# Design review of a nanobody against a Eubacteriales N-acetyltransferase

The target was an N-acetyltransferase from Eubacteriales, possibly a single domain of the full protein, and the binder was a 118-residue nanobody (VHH). All structures were modelled, so every effect on binding is a prediction rather than a measurement.

Target sequence: MNFITEPGRIWLPGEDGKVLAEVTFPLDERGVAQIDHTFVDGSLRGQGMAGQLLAALAAHLRSEGIKASPVCSYALSWFQKHPDQQDLLA

Starting nanobody: QVQLVESGGGLVQPGGSLRLSCAASGFTLSSSTMTWVRQAPGKGPEWIAVIYGSEIHYRTDSTKGRFTISRDNAKNTLYLQMTSLKPEDTALYYCAKHEPRGRDLAYRGPGTQVTVSS

Backbone model:
Amino acid sequence: MNFITEPGRIWLPGEDGKVLAEVTFPLDERGVAQIDHTFVDGSLRGQGMAGQLLAALAAHLRSEGIKASPVCSYALSWFQKHPDQQDLLA
Amino acid sequence: QVQLVESGGGLVQPGGSLRLSCAASGFTLSSSTMTWVRQAPGKGPEWIAVIYGSEIHYRTDSTKGRFTISRDNAKNTLYLQMTSLKPEDTALYYCAKHEPRGRDLAYRGPGTQVTVSS
Repeated sequence: MNFITEPGRIWLPGEDGKVLAEVTFPLDERGVAQIDHTFVDGSLRGQGMAGQLLAALAAHLRSEGIKASPVCSYALSWFQKHPDQQDLLA
Repeated sequence: QVQLVESGGGLVQPGGSLRLSCAASGFTLSSSTMTWVRQAPGKGPEWIAVIYGSEIHYRTDSTKGRFTISRDNAKNTLYLQMTSLKPEDTALYYCAKHEPRGRDLAYRGPGTQVTVSS
């Protein structure tokens, strides 16, 4: 998957440039990423896309030295299922 | 009200250059994800380049080498500098602003036609 990484956002463009999947994680005043939104287009359901987004986000946070707070329900569940990534939590 | 107006297209010979402009109003370009998209006759739209802040992404190596996206924050205007144009670059080119949350391009301009022909 060719995800695009921007400050506070990782997303997947469709052919026409539409957003097919995204996770947003704006930094708060402490520099902690607030993982507040995940979206996956219906055409990608059943392909593990939300998990791929969170895995990409975790790698990005680790490479930048950024801690995170899982605000949206998917992000919370994802970190609960990945104890090896819980060191990223603020 | 968000508005996007493209200009700078036209008829150009192969090997030529054009600079497309996208004048934006109703929002600040530098705080939005902006995309150049083209649509050739009889084909679906395809994204070319994306810019947000200082991050720039191009779809293919061939277009990356010939096309450059840029932004003038003072004029709130997005640009696409095209060089070494080929007949297959003939298309309607438009800029688009992404919806903050969702799957659709929220706003696009009417586009500017680029025709590359001998």

The site on the target combined a β-strand surface, including Ile4, Glu6, Trp11, Glu22, Asp36, His37 and Phe39, with a loop running from Gly14 to Val19. It offered many acidic side chains interspersed with hydrophobic ones. The nanobody met it with all three CDR loops and with framework residues Pro45 and Trp47.

Residues are numbered sequentially along each chain, with no antibody scheme applied. Each variant was built on and compared with the reference, meaning the best design up to that point.

Variant 1. Arg101→Asn changed a CDR3 residue that formed a salt bridge with target Asp36 and lay against target His37. Carrying this mutation, the nanobody was predicted to be a weaker binder than the reference, which remained the starting design. No reliable bound arrangement emerged, so the new contacts were unknown. Asparagine is shorter and neutral, and probably could not replace arginine's reach or its pairing with the carboxylate.

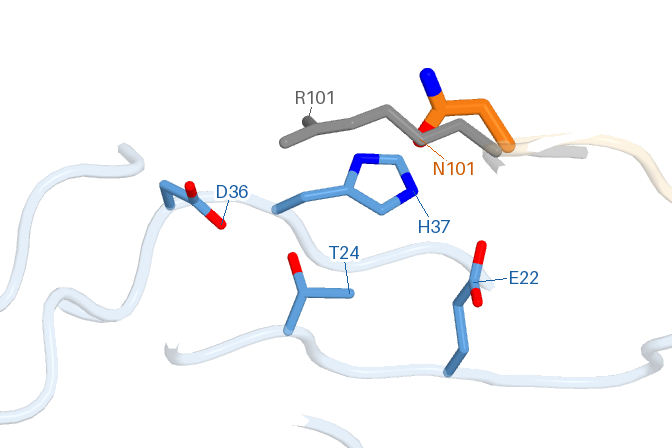
Arg101→Asn is shown with the old side chain in gray, the new one in orange, and target Glu22, Thr24, Asp36 and His37 in blue. In every panel, a dashed line is a polar contact in that particular model; the text goes by what most predictions agree on, which may be fewer bonds.

Variant 2. Thr33→Val/His57→Tyr altered a CDR1 threonine that hydrogen-bonded to and rested against target Glu6, and a CDR2 histidine that touched target Ile4. For this pair, predicted binding to the target was far lower, and neither mutation was kept. The complex could not be modelled with confidence. Valine lacks the hydroxyl needed for the hydrogen bond and tyrosine is bulkier than histidine, so either could have contributed.

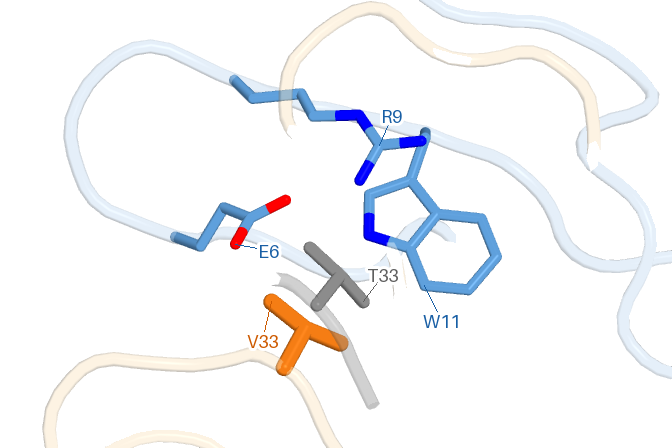
Thr33→Val is shown beside target Glu6, Arg9 and Trp11.

Variant 3. Arg101→Ser/Leu105→Ile replaced the arginine at target Asp36 and His37, along with a CDR3 leucine lying against target Gly17. With both mutations, the nanobody was severely impaired in predicted binding relative to the reference, which stood. Its placement on the target was uncertain. Losing the salt bridge was again a plausible cause, and isoleucine, which branches close to the backbone, may have added a poor fit against the target loop.

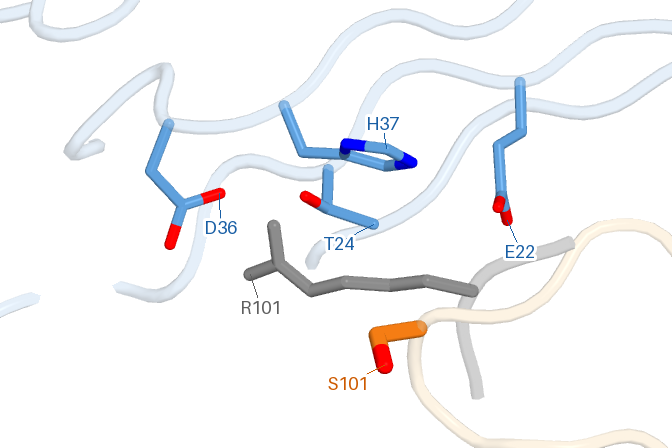
Arg101→Ser is overlaid on the reference pose near target Glu22, Thr24, Asp36 and His37.

Variant 4. Gly102→Arg/Leu105→Asp changed a CDR3 glycine that only grazed target Val19 and the leucine at target Gly17. Carrying these mutations, the nanobody was expected to bind about as well as the reference, and they were not adopted. Arg102 brushed target Val19 and Glu22, while Asp105 lay against target Lys18 instead of Gly17. Each new charge sat near an opposite one without forming a salt bridge. The mutations may each have been neutral, or their effects may have cancelled.

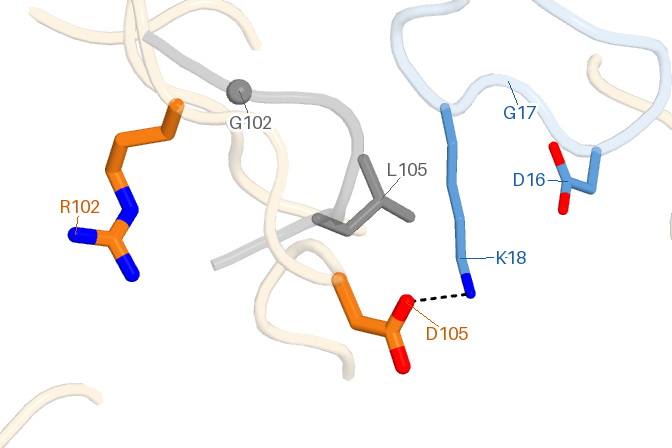
Gly102→Arg/Leu105→Asp is shown with target Asp16, Gly17 and Lys18.

Variant 5. His57→Tyr/Arg103→Ser replaced the histidine at target Ile4 and a CDR3 arginine that leaned on target Phe39 and shared a main-chain hydrogen bond with target Val19. For this combination, computed binding was much lower, leaving the reference in place. There was no dependable model of the contacts. Serine could in principle keep a main-chain bond, but it lacks the long side chain that covered the aromatic ring. That loss could not be separated from the effect of Tyr57.

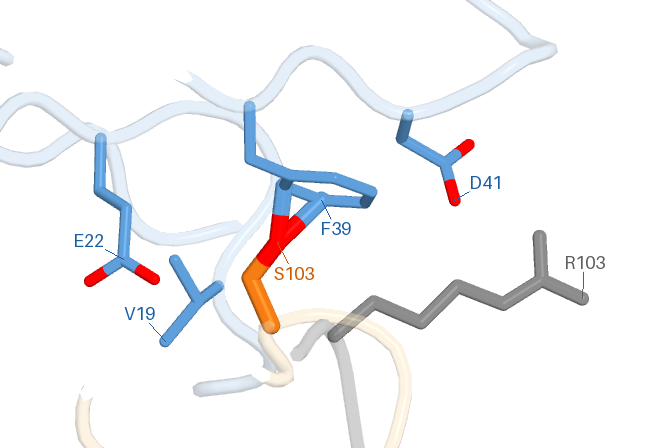
Arg103→Ser is shown near target Val19, Glu22, Phe39 and Asp41.

Variant 6. Gly102→Val added a small branched side chain at a position in marginal contact with target Val19. With this mutation, the nanobody was essentially unchanged in predicted binding, and the reference kept its glycine. Val102 still only skimmed target Val19, which suggested little hydrophobic surface to bury there. Nearby, binder Asp104 gained contact and a salt bridge with target Lys18, without evident net benefit.

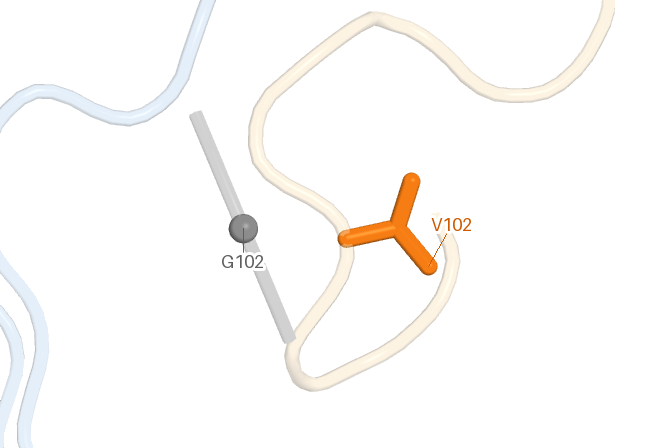
Gly102→Val is shown with no target residue close enough to be drawn.

Variant 7. His57→Thr/Arg101→Leu exchanged the histidine against target Ile4 and the arginine that engaged target Asp36 and His37. Carrying this pair, the nanobody was predicted to be a far weaker binder than the reference, and the variant was dropped. No trustworthy pose was found. Leucine retains some of arginine's nonpolar length but cannot pair with aspartate, in line with a need for charge at 101. Threonine may also have covered target Ile4 less well than the histidine ring.

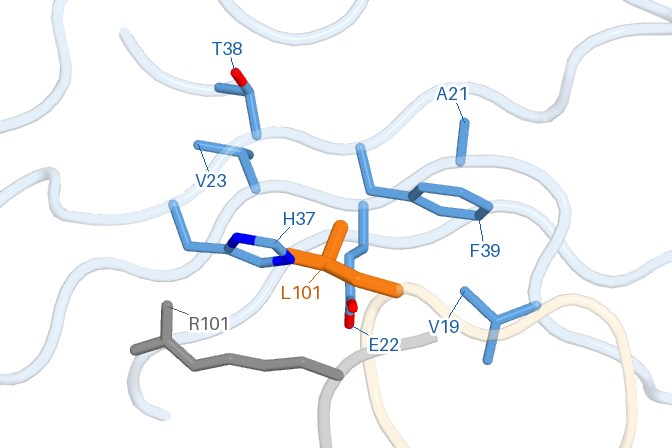
Arg101→Leu is overlaid on the reference pose among target residues including Val19, Glu22, His37 and Phe39.

Variant 8. Thr33→Val changed only the threonine hydrogen-bonded to target Glu6. For this mutation, modelled binding was far lower, and it was not retained. The nanobody could not be placed reliably. Valine nearly matches threonine in shape but has a methyl in place of the hydroxyl, which pointed to the hydrogen bond as the important feature. This mutation alone could have accounted for the loss in variant 2, leaving the effect of Tyr57 unresolved.

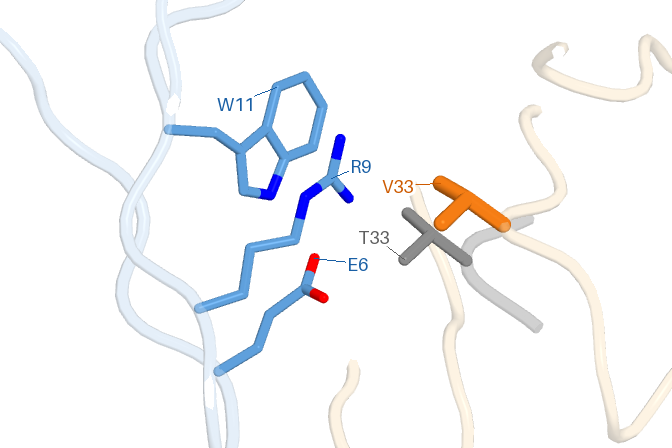
Thr33→Val is shown with target Glu6, Arg9 and Trp11.

Variant 9. Thr33→Ser/Tyr52→Phe altered the same partner of target Glu6 and a CDR2 tyrosine lying over target Glu6 and Pro7. With these mutations, the nanobody was improved in predicted binding and became the reference. Ser33 kept the hydrogen bond without threonine's additional packing, and Phe52 kept the ring's contacts. Elsewhere, binder Arg59 lost its hydrogen bond to the backbone of target Glu15. A hydroxyl at 33 and a ring at 52 appeared sufficient, but the contacts did not explain the gain or show which mutation supplied it.

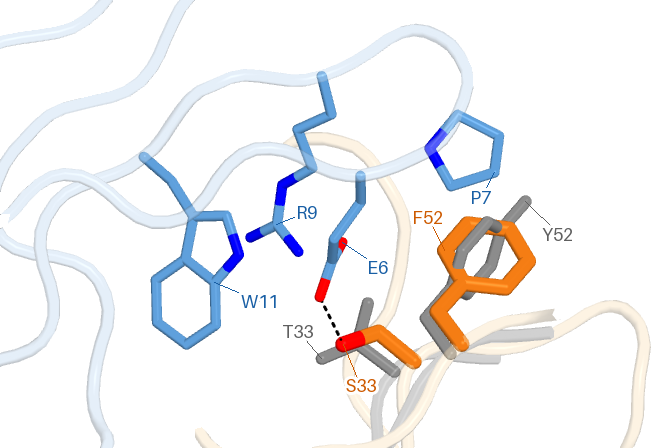
Thr33→Ser/Tyr52→Phe is shown beside target Glu6, Pro7, Arg9 and Trp11.

Variant 10. His57→Thr/Leu105→Thr replaced the leucine at target Gly17 and the histidine, which in this reference touched target Ile4 and hydrogen-bonded to the backbone of target Thr5. Carrying both threonines, the nanobody was expected to be a much weaker binder, so the reference stood. The bound geometry was unresolved. Shorter side chains may have loosened both parts of the interface, though neither mutation could be singled out.

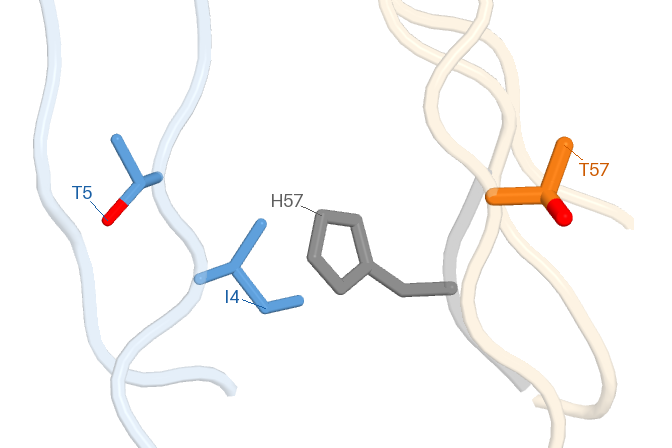
His57→Thr is overlaid on the reference pose beside target Ile4 and Thr5.

Variant 11. Ser33→Leu/Phe52→Asp changed the serine bonded to target Glu6 and the ring covering target Glu6 and Pro7. For this pair, predicted binding fell sharply, and both mutations were discarded. No credible complex was obtained. Leucine cannot supply the side-chain hydrogen bond, while aspartate would put a negative charge beside the target glutamate and remove the ring. Either mismatch could have disrupted this patch.

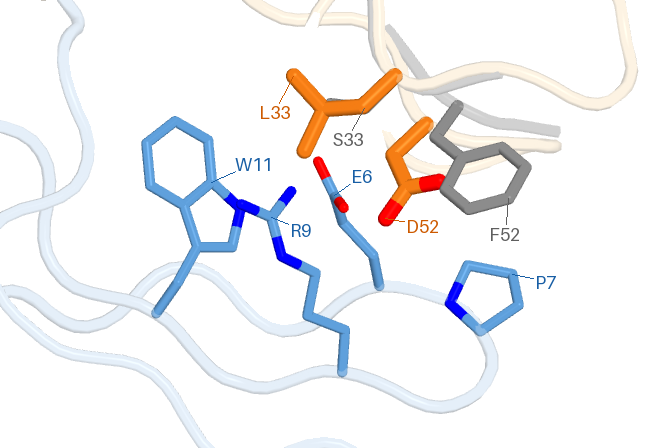
Ser33→Leu/Phe52→Asp is overlaid on the reference pose with target Glu6, Pro7, Arg9 and Trp11.

Variant 12. Phe52→Ile/Arg103→Gly replaced the ring at target Glu6 and Pro7 and the arginine at target Val19 and Phe39. With these mutations, the nanobody was greatly impaired in computed binding, and the reference was retained. The model was too uncertain to assign contacts. Isoleucine lacks the flat aromatic face that often suits proline. Glycine removes the side chain that met target Phe39 and might also have loosened the CDR3 backbone.

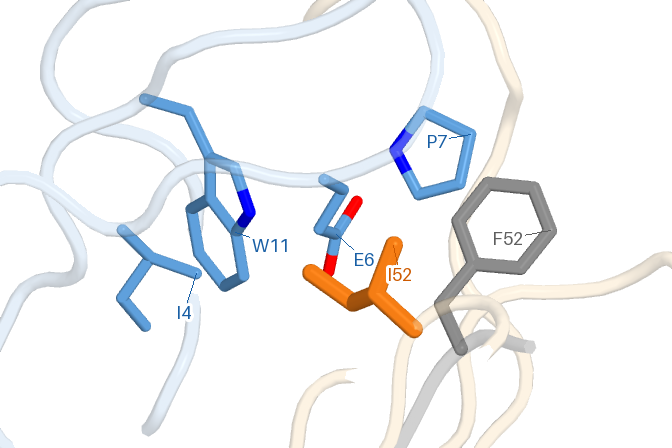
Phe52→Ile is overlaid on the reference pose near target Ile4, Glu6, Pro7 and Trp11.

Variant 13. Leu105→Phe exchanged the leucine against target Gly17 for an aromatic residue. Carrying this mutation, the nanobody was predicted to be a stronger binder and became the reference. Phe105 stayed on target Gly17, while binder His98 gained contact with target Val19, binder Asp104 met target Lys18, and binder Arg103 formed a salt bridge with target Asp41. Glycine leaves the backbone exposed, so a flat ring may have fitted it better and helped seat the rest of CDR3.

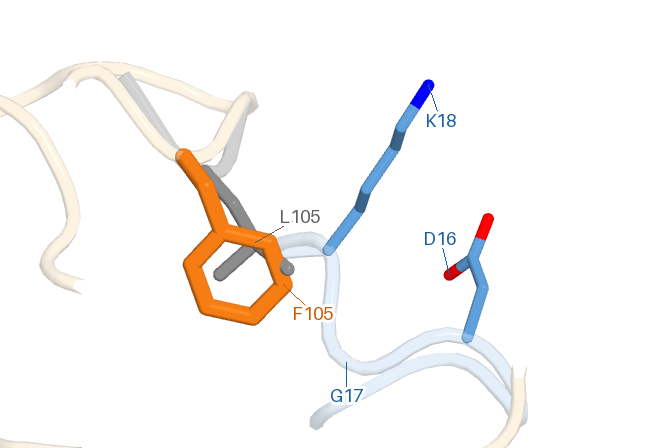
Leu105→Phe is shown beside target Asp16, Gly17 and Lys18.

Variant 14. Glu55→Arg/Gly102→Arg changed a CDR2 glutamate that grazed target Thr5, Glu6 and Pro7, and the glycine that now skimmed target Val19 and Glu22. For this pair, predicted binding was higher, and both mutations entered the reference. The arginines remained peripheral, Arg55 near target Thr5, Glu6 and His60, and Arg102 near target Val19 and Glu22. Relative to the previous reference, binder Arg59 gained a salt bridge with target Glu15, the backbone of binder Arg101 gained a hydrogen bond to target Glu22, and binder His98 lost contact with target Val19. Extra positive charge near an acidic surface was a plausible reason, although the shares of the two mutations were unknown.

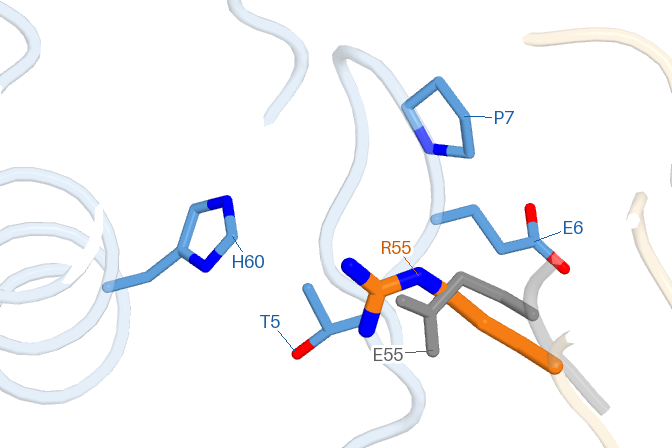
Glu55→Arg is shown with target Thr5, Glu6, Pro7 and His60.

Variant 15. Arg102→Ser replaced the arginine in light contact with target Val19 and Glu22. With this mutation, the nanobody was impaired in predicted binding, so Arg102 stayed. Ser102 brushed the same residues, and contacts alone did not explain the decline. Longer-range attraction to the acidic site may have mattered. If so, the negative charge of Asp105 could have offset that benefit in variant 4.

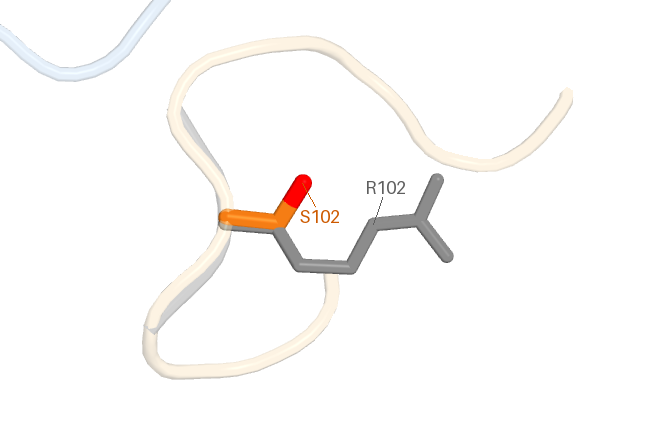
Arg102→Ser is shown with no target residue near enough to appear.

Variant 16. Phe105→Leu restored the original residue where the ring rested on target Gly17. Carrying this reversion, the nanobody was expected to be a weaker binder than the reference, which kept Phe105. Leucine still reached target Gly17, but packing was lost between binder Arg59 and target Glu15 and between binder Asp104 and target Lys18. As in variant 13, the ring appeared to support neighboring contacts along the target loop.

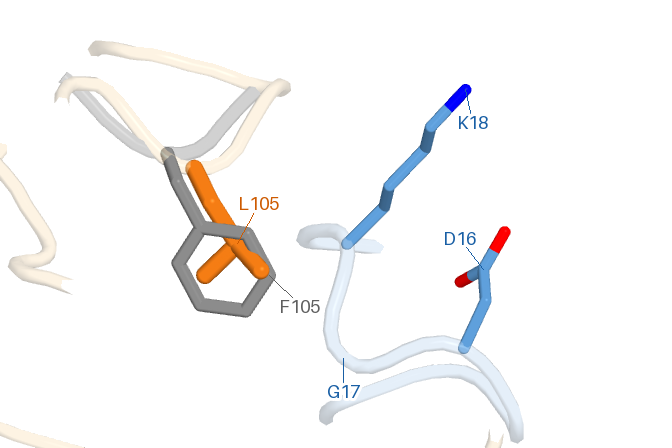
Phe105→Leu is shown with target Asp16, Gly17 and Lys18.

Variant 17. Ser33→Trp/Arg103→Asn changed the serine bonded to target Glu6 and the arginine that engaged target Val19, Phe39 and Asp41. For this combination, computed binding was far lower, and neither mutation was kept. No bound arrangement could be trusted. Tryptophan was probably too large for the serine's place, and asparagine could not preserve the salt bridge to target Asp41, but their effects were not separated.

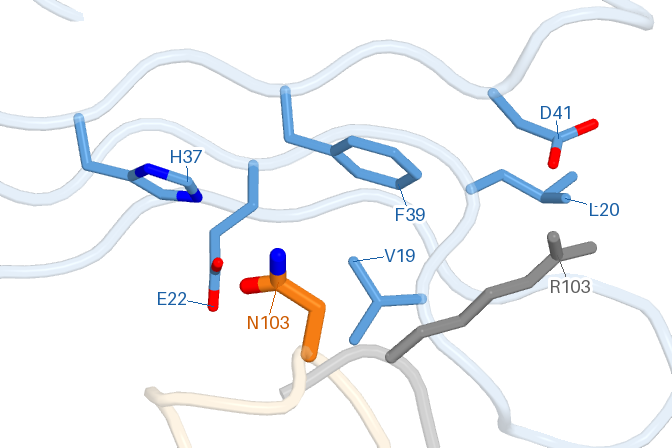
Arg103→Asn is overlaid on the reference pose among target residues including Val19, Glu22, Phe39 and Asp41.

The best design overall was variant 14, which differed from the start by Thr33→Ser/Tyr52→Phe/Glu55→Arg/Gly102→Arg/Leu105→Phe. It was predicted to bind far better than the starting nanobody, and its interface was modelled with confidence.

Final nanobody: QVQLVESGGGLVQPGGSLRLSCAASGFTLSSSSMTWVRQAPGKGPEWIAVIFGSRIHYRTDSTKGRFTISRDNAKNTLYLQMTSLKPEDTALYYCAKHEPRRRDFAYRGPGTQVTVSS

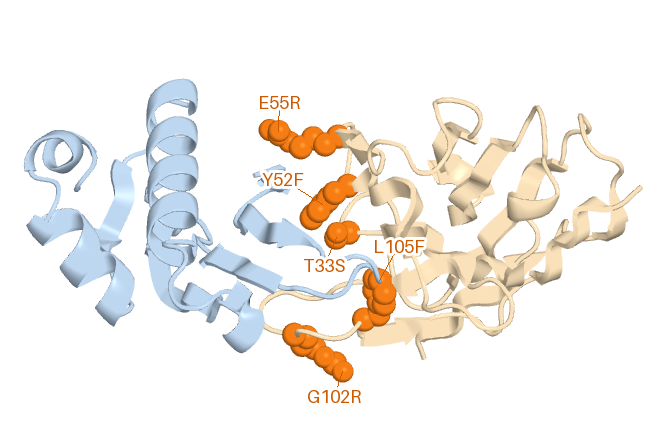
The final complex is shown with the target in pale blue, the nanobody in pale orange, and the side chains that differ from the start as orange spheres.

Around target Glu6 and Pro7, the predictions favored a small hydroxyl-bearing residue at binder position 33 and an aromatic ring at 52, with histidine at 57 against target Ile4. In CDR3, they favored arginine at 101 for target Asp36 and His37, arginine at 103 for target Phe39 and Asp41, and phenylalanine at 105 over target Gly17. At the rim, arginine was preferred to serine at 102, while Arg55 was supported only as part of a pair. Binder Pro45, Trp47, Val50, Arg59, His98, Pro100 and Asp104 also formed the final interface but were never varied.

The predictions argued against losing the hydroxyl at 33, neutralizing 101 or returning 105 to leucine. They also disfavored variants with a bulky residue at 33, no ring at 52, or a replacement for His57 or Arg103, although that evidence came only from paired mutations. Overall, they favored conservative changes at the close contacts, a flat ring against the target loop and positive charge around the edge of this acidic site.